The target was a bacterial ribosomal subunit interface protein, with the sequence: MRVSIAARSFKASNKLQDYATTEVQRLKKYFDNIIDCDIILSYQKENKTCEILLTVYGTVLKAKDQKDDFYKSINSTVNKLEQQVKKYKQKMRKR

The starting binder was a nanobody (VHH), with the sequence: QWQLVESGGGLVQAGGSLRLSCTASGFTVSTYMMGWYRQTAGNEREWVAFIHRSGYTDYADSVKGRFTISRDNAKNTVYLQMNSLKPEDTAVYYCATNGRIDGHYSDYWGQGTPVTVSS

Predicted structure:
């Protein structure tokens, strides 16, 4: 799984980028065939948004959340993706 | 060594169109998220558009519907097609990506290509 990170309106620290990278590695526990993970971080007023596009074979899974803290928004977005990855894996097994 | 070279900037009348190019060397553009930013004098750089590795695109509200980001993997080049240009689009345009080397993320920027939109 290759991870890419971009910030829309701010300079993300290496510590933040490392946290995001580590958190998305947790998705590999549920599905080994993740190709790419694109993480978008954006900052507007007090809202810190994380959007993640997860490329799997045949489709792209997407989740987005915003919190008052990037660590929280990243964690919440990854949790949403875990649910999608589980559903995708289940669909692949039945076909 | 990773390099990005922008080209295609210039002077254009309002309502006109311009296509910017960003050619990469040292890495393959399809393996990283690529973006366009712009900067006016005395201001911070402003995000314009992203193209994801999957081909998914995203745009700032101020350019949505007028600008299109694309890439040509064979030429290792990212494009910004700018239509219906306004004087407010006058800026230096930068191509950028973020890469991880030895566990450390670094931003990579081109030198920029100036765009002037006259009324």
């Amino acid at each position: 799984m290759r991870v890419s990170i971009a910030a829309r309106s701010f300079k993300a620290s290496n510590k933040l980028q490392d946290y995001a990278t580590t958190e998305v590695q947790r998705l590999k526990k549920y599905f080994d065939n993740i190709i790419d993970c694109d993480i978008i971080l954006s900052y507007q007023k007090e809202n810190k948004t994380c959007e993640i596009l997860l490329t799997v074979y045949g489709t792209v899974l997407k989740a987005k959340d915003q919190k008052d803290d990037f660590y929280k928004s990243i964690n919440s977005t990854v949790n949403k993706l875990e649910q999608q990855v589980k559903k995708y894996k289940q669909k692949m097994r039945k076909r | 060594q990773w390099q990005l070279v922008e080209s295609g900037g210039g002077l254009v009348q309002a309502g006109g169109s311009l296509r910017l190019s960003c050619t990469a060397s040292g890495f393959t553009v399809s393996t990283y998220m690529m973006g366009w930013y712009r900067q006016t004098a005395g201001n911070e750089r402003e995000w314009v558009a992203f193209i994801h590795r999957s081909g998914y695109t995203d745009y700032a509200d101020s350019v949505k519907g007028r600008f299109t980001i694309s890439r040509d993997n064979a030429k290792n080049t990212v494009y910004l097609q700018m239509n219906s240009l306004k004087p407010e689009d006058t800026a230096v345009y930068y191509c950028a990506t973020n890469g991880r080397i030895d566990g450390h993320y670094s931003d990579y920027w081109g030198q920029g290509t100036p765009v002037t939109v006259s009324s």

The site comprised a face of the target's β-sheet, the loop residues R8 and S9, and a helical stretch from N14 to T21. Binder CDR2 lay across the sheet, where hydrophobic target residues A6, I40 and L53 were accompanied by charged R2, D36 and D38. Binder M33 in CDR1 also rested on the sheet, while CDR3 reached target I5 and the helix. Residues are numbered sequentially along each chain, not by an antibody scheme, and every replacement was in the binder. All structures and binding effects described here were inferred by computation, not observed in experiments.

Each mutant was compared with the parent sequence, meaning the best design up to that point.

For predicted binding to the target, R53K+S54T was inconsequential. In CDR2, R53 had formed salt bridges with target D36 and D38 and hydrogen bonds to the backbone of target R2 and C37. Lysine kept the D36 bridge, lost the other bonds, and still placed a positive charge near target R2. T54 gained packing against target V60, which may have offset those losses. The parent sequence was retained.

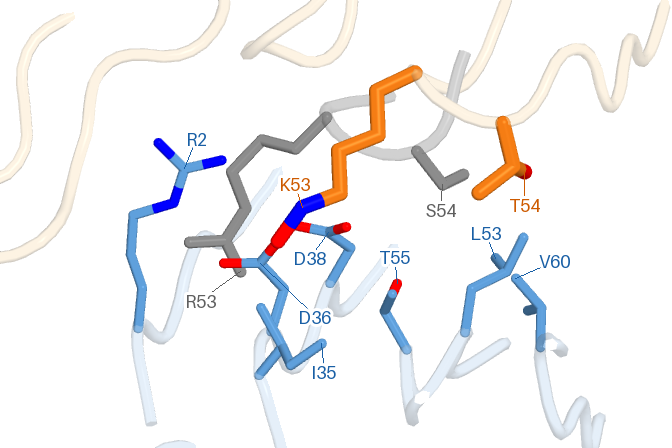
R53K+S54T near target R2, D36, D38 and V60, with old side chains in gray, new ones in orange and target residues in blue. In every panel, a dashed line is a polar contact in that particular model; the text goes by what most predictions agree on, which may be fewer bonds.

Introducing M33S+R53N was predicted to lower binding sharply, and the mutant could not be placed reliably on the target. M33 had packed against target S4, A6, D38 and I40, a surface that a small, polar serine would probably leave uncovered. Asparagine also removed the charge at binder position 53, so this pair alone did not identify the cause.

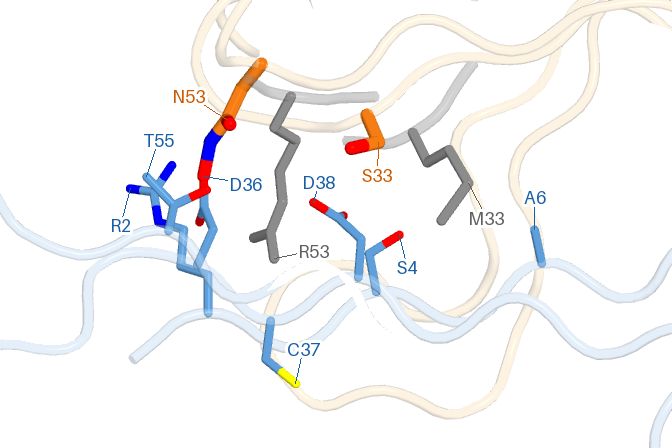
M33S+R53N with target R2, S4, A6, D36 and D38.

The modelled interface after F50Q was plausibly as stable as before. The CDR2 phenylalanine had lain against target A6, R8 and I40, whereas glutamine hydrogen-bonded to R8. Elsewhere, binder N98 gained contact with target A6, and binder Y105 lost its hydrogen bonds to the helix. A polar contact could apparently stand in for the ring, but the replacement was not kept.

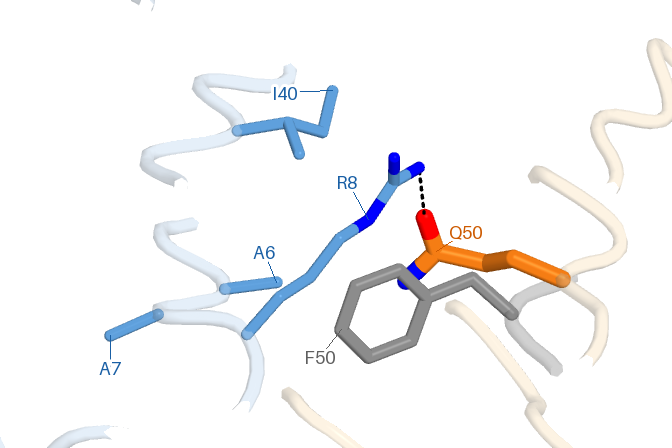
F50Q beside target A6, R8 and I40.

After R100F+G103L, the binder was expected to bind far more loosely, and no dependable binding geometry emerged. Phenylalanine could not reproduce the salt bridge between CDR3 residue R100 and target D18. G103 had only grazed D18, but leucine there may have crowded the loop or restricted its backbone. The two effects were not separated.

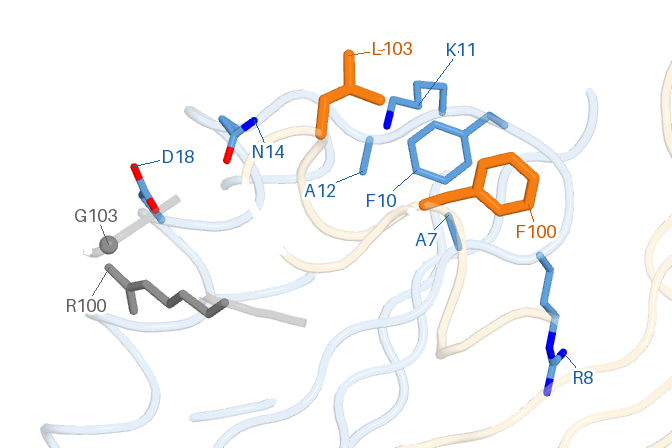
R100F+G103L overlaid on the parent's pose, with target K11, N14 and D18 among the residues drawn.

For computed binding, M33V+D107E was very harmful and left the binder's position uncertain. Valine is hydrophobic but shorter than methionine, and may have underfilled the space over target S4, A6, D38 and I40. Binder D107 had made only marginal contact with target K11, although a cost from the longer glutamate could not be excluded.

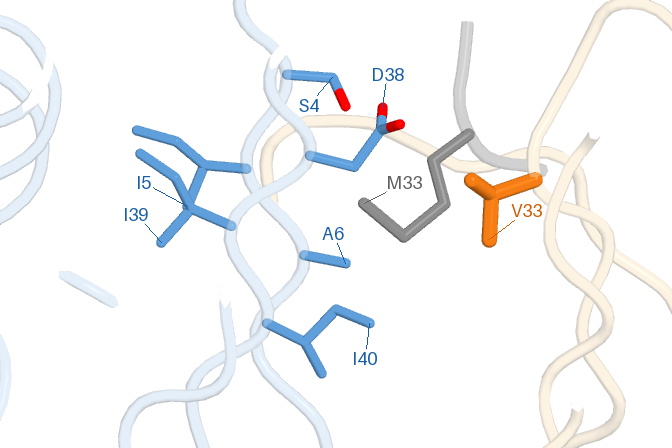
M33V over target S4, A6, D38 and I40.

Introducing F50V+H104D lowered predicted binding, with no well-defined complex. Valine offered neither the broad ring that had covered target A6, R8 and I40 nor the hydrogen bonding of glutamine. In CDR3, aspartate added a negative charge where H104 had lightly touched target N14. Either could have been responsible.

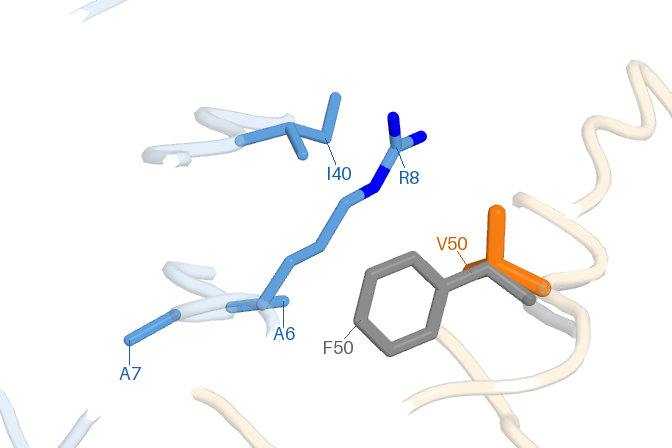
F50V beside target A6, R8 and I40.

The modelled interface after R53D+Y105N was plausibly much less stable, and its geometry was unresolved. Aspartate put a negative charge where R53 had paired with target D36 and D38, which would be expected to repel it. Asparagine removed the CDR3 ring that had packed against target I5 and Q17 and hydrogen-bonded to target T21. Both the sheet and helix contacts may therefore have suffered.

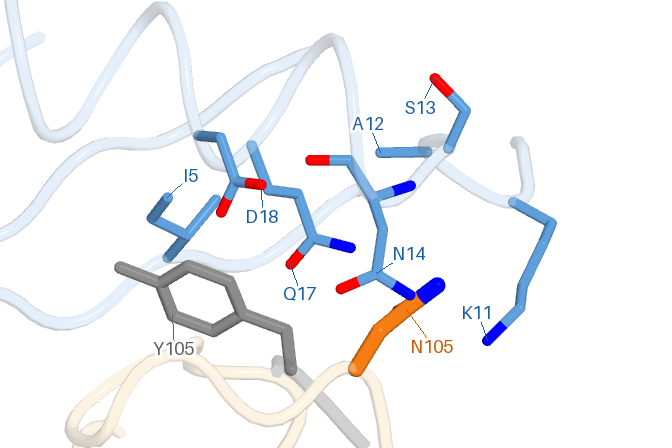
Y105N overlaid on the parent's pose, near target I5, N14 and Q17.

After M33I+D107T, the binder was predicted to bind tighter, and this mutant became the parent sequence. The contacts did not explain the gain. I33 packed only against target D38, where methionine had also reached S4, A6 and I40, and T107 gave up the marginal contact with target K11. The more rigid isoleucine or the removal of a negative charge may have helped, but neither was tested alone.

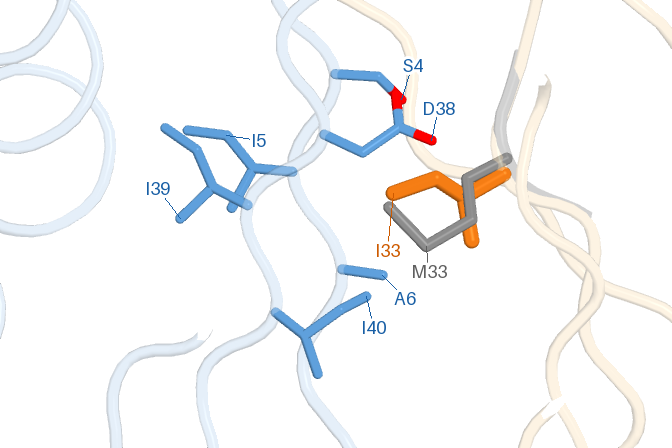
M33I over target S4, A6, D38 and I40.

For predicted binding, Y32E+H104E was strongly harmful, and the binder found no reliable placement. Y32 in CDR1 had no persistent target contact, while H104 packed against target N14 in this parent sequence. Two new carboxylates may have been costly to bring near the target's acidic residues, or the tyrosine may have supported the binder's own loops.

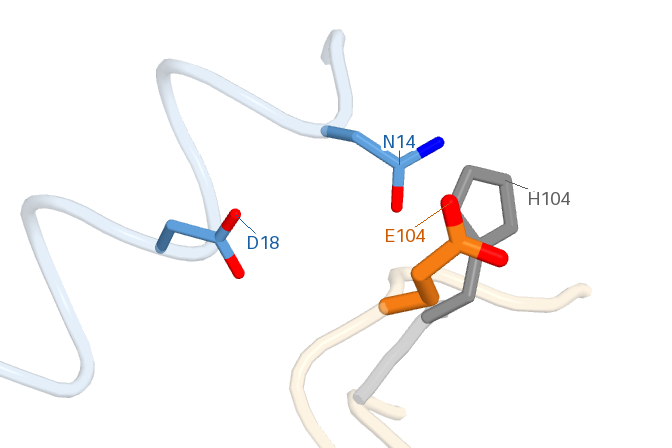
H104E overlaid on the parent's pose, beside target N14 and D18.

Introducing R53N raised predicted binding, and the replacement was carried forward. Asparagine exchanged the salt bridges to target D36 and D38 for hydrogen bonds, and binder H52 gained packing against D38. The neutral amide probably satisfied the acidic pair while avoiding repulsion from target R2. This result also pointed to M33S as the likelier problem in M33S+R53N, although the parent sequences differed.

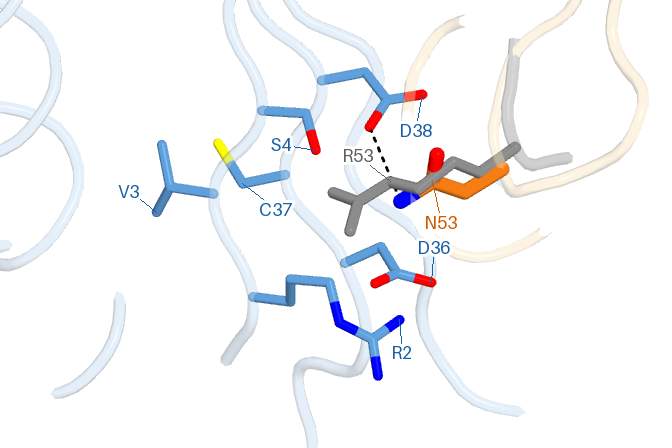
R53N among target R2, D36, C37 and D38.

The computed interface after H104R was plausibly as stable as before. Histidine had packed against target N14 and hydrogen-bonded to it, whereas arginine only brushed it. That contact therefore seemed to contribute little, and the parent sequence kept H104.

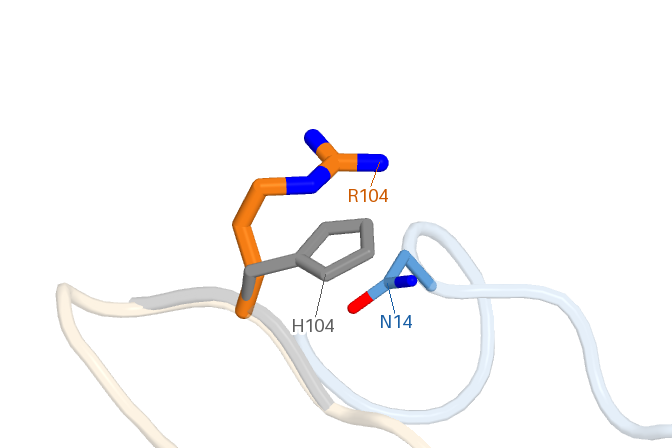
H104R next to target N14.

After F50Q+N53Q, the binder was expected to bind tighter, and both replacements entered the parent sequence. Q50 again traded ring packing for a hydrogen bond to target R8. Q53, one methylene longer than asparagine, kept hydrogen bonds to target D38 and packing against D36, and now bonded to both the side chain and backbone of target R2. Binder I33 gained a backbone hydrogen bond to target S4, while binder Y37 lost its bond to target A7. Because F50Q alone had been neutral earlier, the longer reach of Q53 was the likelier source of the gain, though it was not isolated.

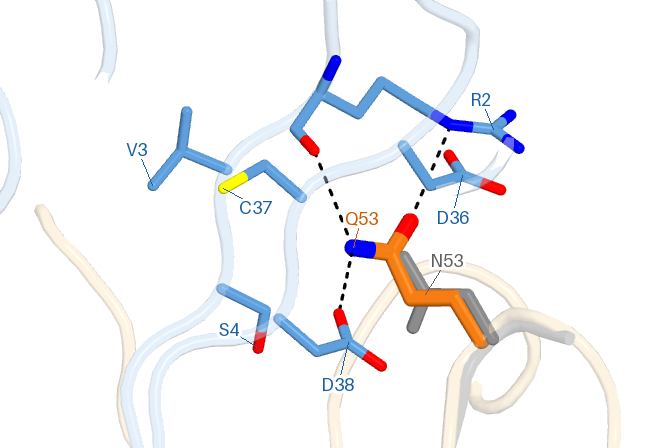
N53Q among target R2, S4, D36 and D38.

For modelled binding, S54F+N98R was severely harmful, and no trustworthy complex was obtained. N98 in CDR3 had hydrogen-bonded to the backbone of target I5 and to target Q17, linking strand and helix in a space that arginine may have overfilled. Phenylalanine also added bulk where S54 had only skimmed target T55 and V60.

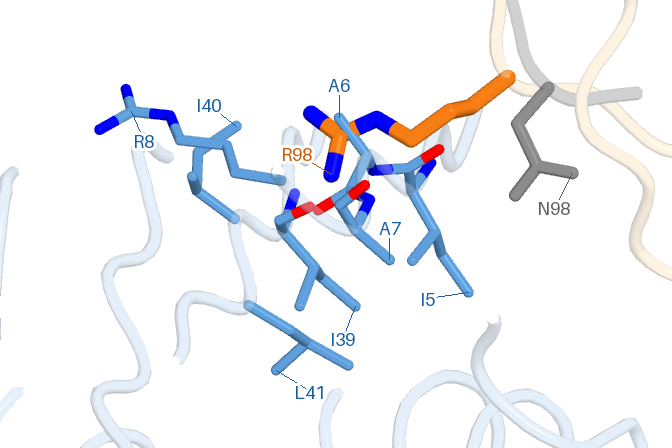
N98R overlaid on the parent's pose, near target I5, A6, A7 and I40.

Introducing Q50F+Y105W raised computed binding, giving a new parent sequence. F50 recovered its packing against target A6, R8 and I40, and the bond from binder Y37 to the backbone of target A7 returned. W105 preserved the tyrosine's contacts with target I5, N14, Q17 and T21 and extended onto target V3 and S4. The larger ring plausibly covered more of the surface between strand and helix, although the gain belonged to the pair.

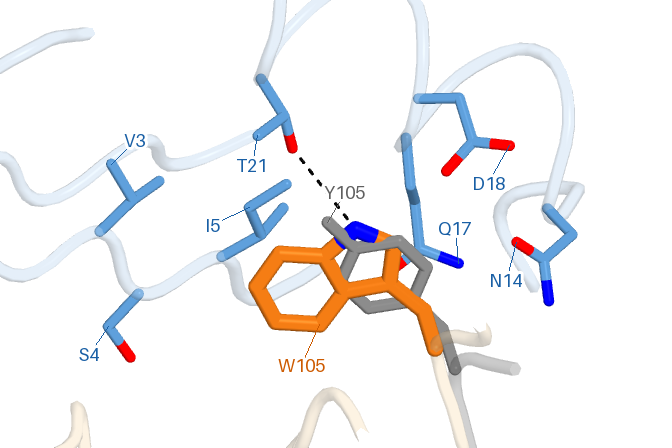
Y105W with target V3, S4, I5, N14, Q17 and T21.

The predicted interface after H52Y+Q53R was plausibly far less stable. In CDR2, tyrosine retained the histidine's packing against target I40 and L53 but lost its hydrogen bond and packing with target D38. Arginine restored the salt bridges to target D36 and D38, along with the like charge near R2. Binder I33 also lost its backbone bond to target S4 and its packing against I5. The salt bridges apparently could not compensate for these combined changes.

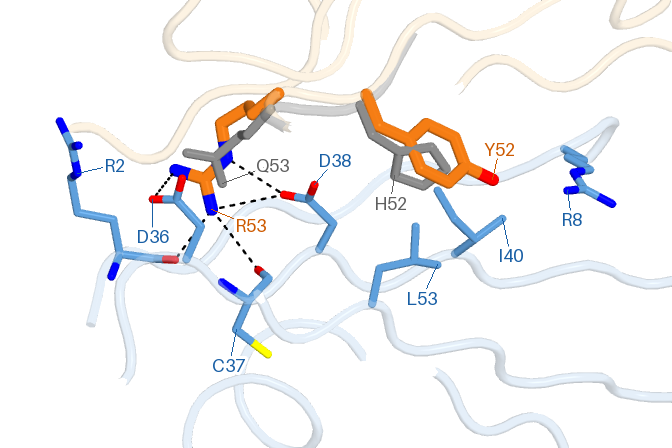
H52Y+Q53R with target R2, D36, D38, I40 and L53.

After R100N, the binder was predicted to bind much as before. The salt bridge to target D18 gave way to a glancing contact. Binder W105 gained a hydrogen bond to D18 while losing its bond to target T21 and its packing against V3. The bridge thus seemed dispensable, suggesting that its loss alone had not accounted for R100F+G103L. The parent sequence was unchanged.

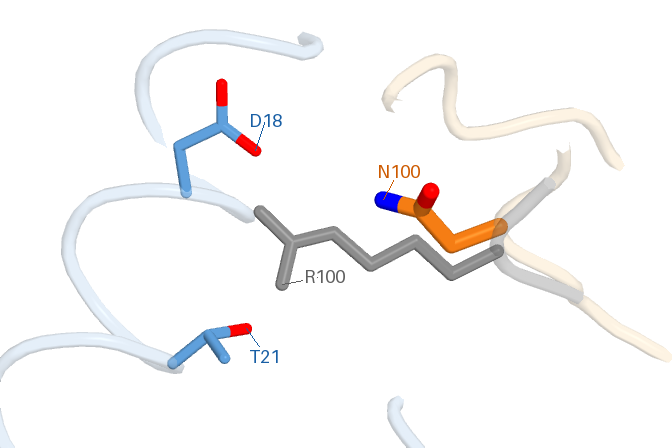
R100N beside target D18 and T21.

For computed binding, S54D+W105F was very harmful, leaving no dependable arrangement of the two chains. Phenylalanine is smaller than tryptophan and lacks a donor for the hydrogen bond to target T21. Aspartate placed a charge near target T55 and V60, on a sheet that already carried acidic residues. Either replacement, or both, could have caused the loss.

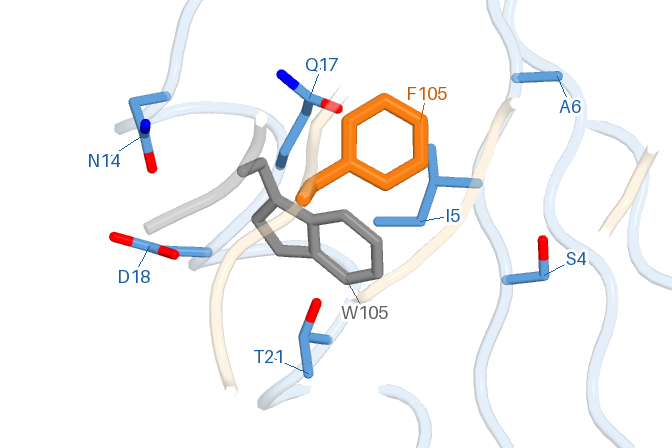
W105F overlaid on the parent's pose, near target I5, Q17 and T21.

Introducing Y56T+D58Q left predicted binding essentially intact. In CDR2, threonine kept the tyrosine's contact with target L53 but no longer reached V60. D58 had formed a salt bridge with target R8 while lying near the like-charged target E51, and glutamine hydrogen-bonded to both. Relief of repulsion may have balanced the lost packing and salt bridge, and the pair was not adopted.

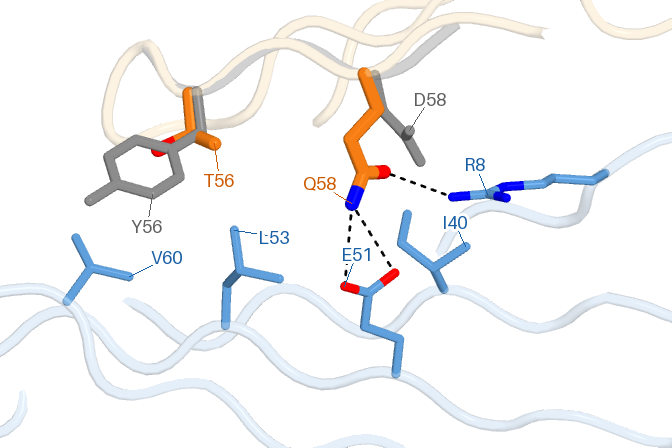
Y56T+D58Q with target R8, E51, L53 and V60.

The best design overall was the mutant obtained with Q50F+Y105W, which differed from the start by M33I+R53Q+Y105W+D107T. It was predicted to bind far better than the starting nanobody, and its interface was modelled with confidence.

Its sequence was: QWQLVESGGGLVQAGGSLRLSCTASGFTVSTYIMGWYRQTAGNEREWVAFIHQSGYTDYADSVKGRFTISRDNAKNTVYLQMNSLKPEDTAVYYCATNGRIDGHWSTYWGQGTPVTVSS

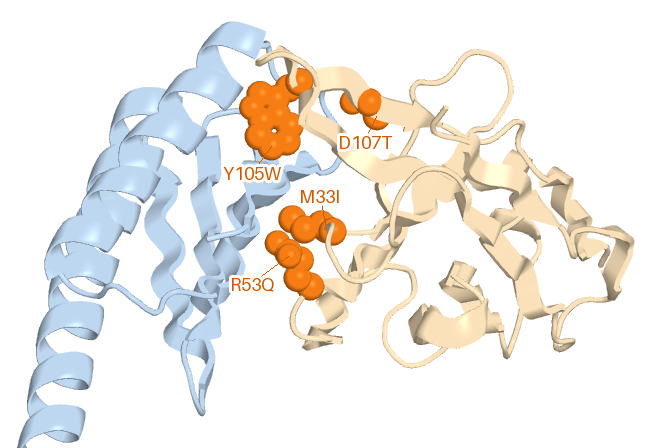
The whole final complex, with the target in pale blue, the binder in pale orange and the side chains that differ from the start as orange spheres.

Taken together, the predictions favored a binder that combined hydrophobic packing on the sheet with neutral hydrogen bonding at its charged patch. The clearest preference was at binder position 53, where an amide engaged target D36 and D38 without setting a positive charge beside R2, and glutamine could also bond to R2. The best design covered target A6, I40 and L53 with binder I33, F50 and H52, the histidine also bonding to target D38. Between strand and helix, the predictions favored compact, polar N98 and a large aromatic hydrogen-bond donor at binder position 105, with tryptophan in the best design. The binder tolerated glutamine at 50, asparagine at 100, arginine at 104, and threonine at 56 together with glutamine at 58.

The predictions disfavored mutants with smaller side chains at binder positions 33 or 105, valine at 50, tyrosine at 52, much greater bulk at 54, 98 or 103, or new acidic residues at 32, 53, 54 or 104. Each of these warnings came from paired replacements, so they marked combinations to avoid more firmly than individual residues.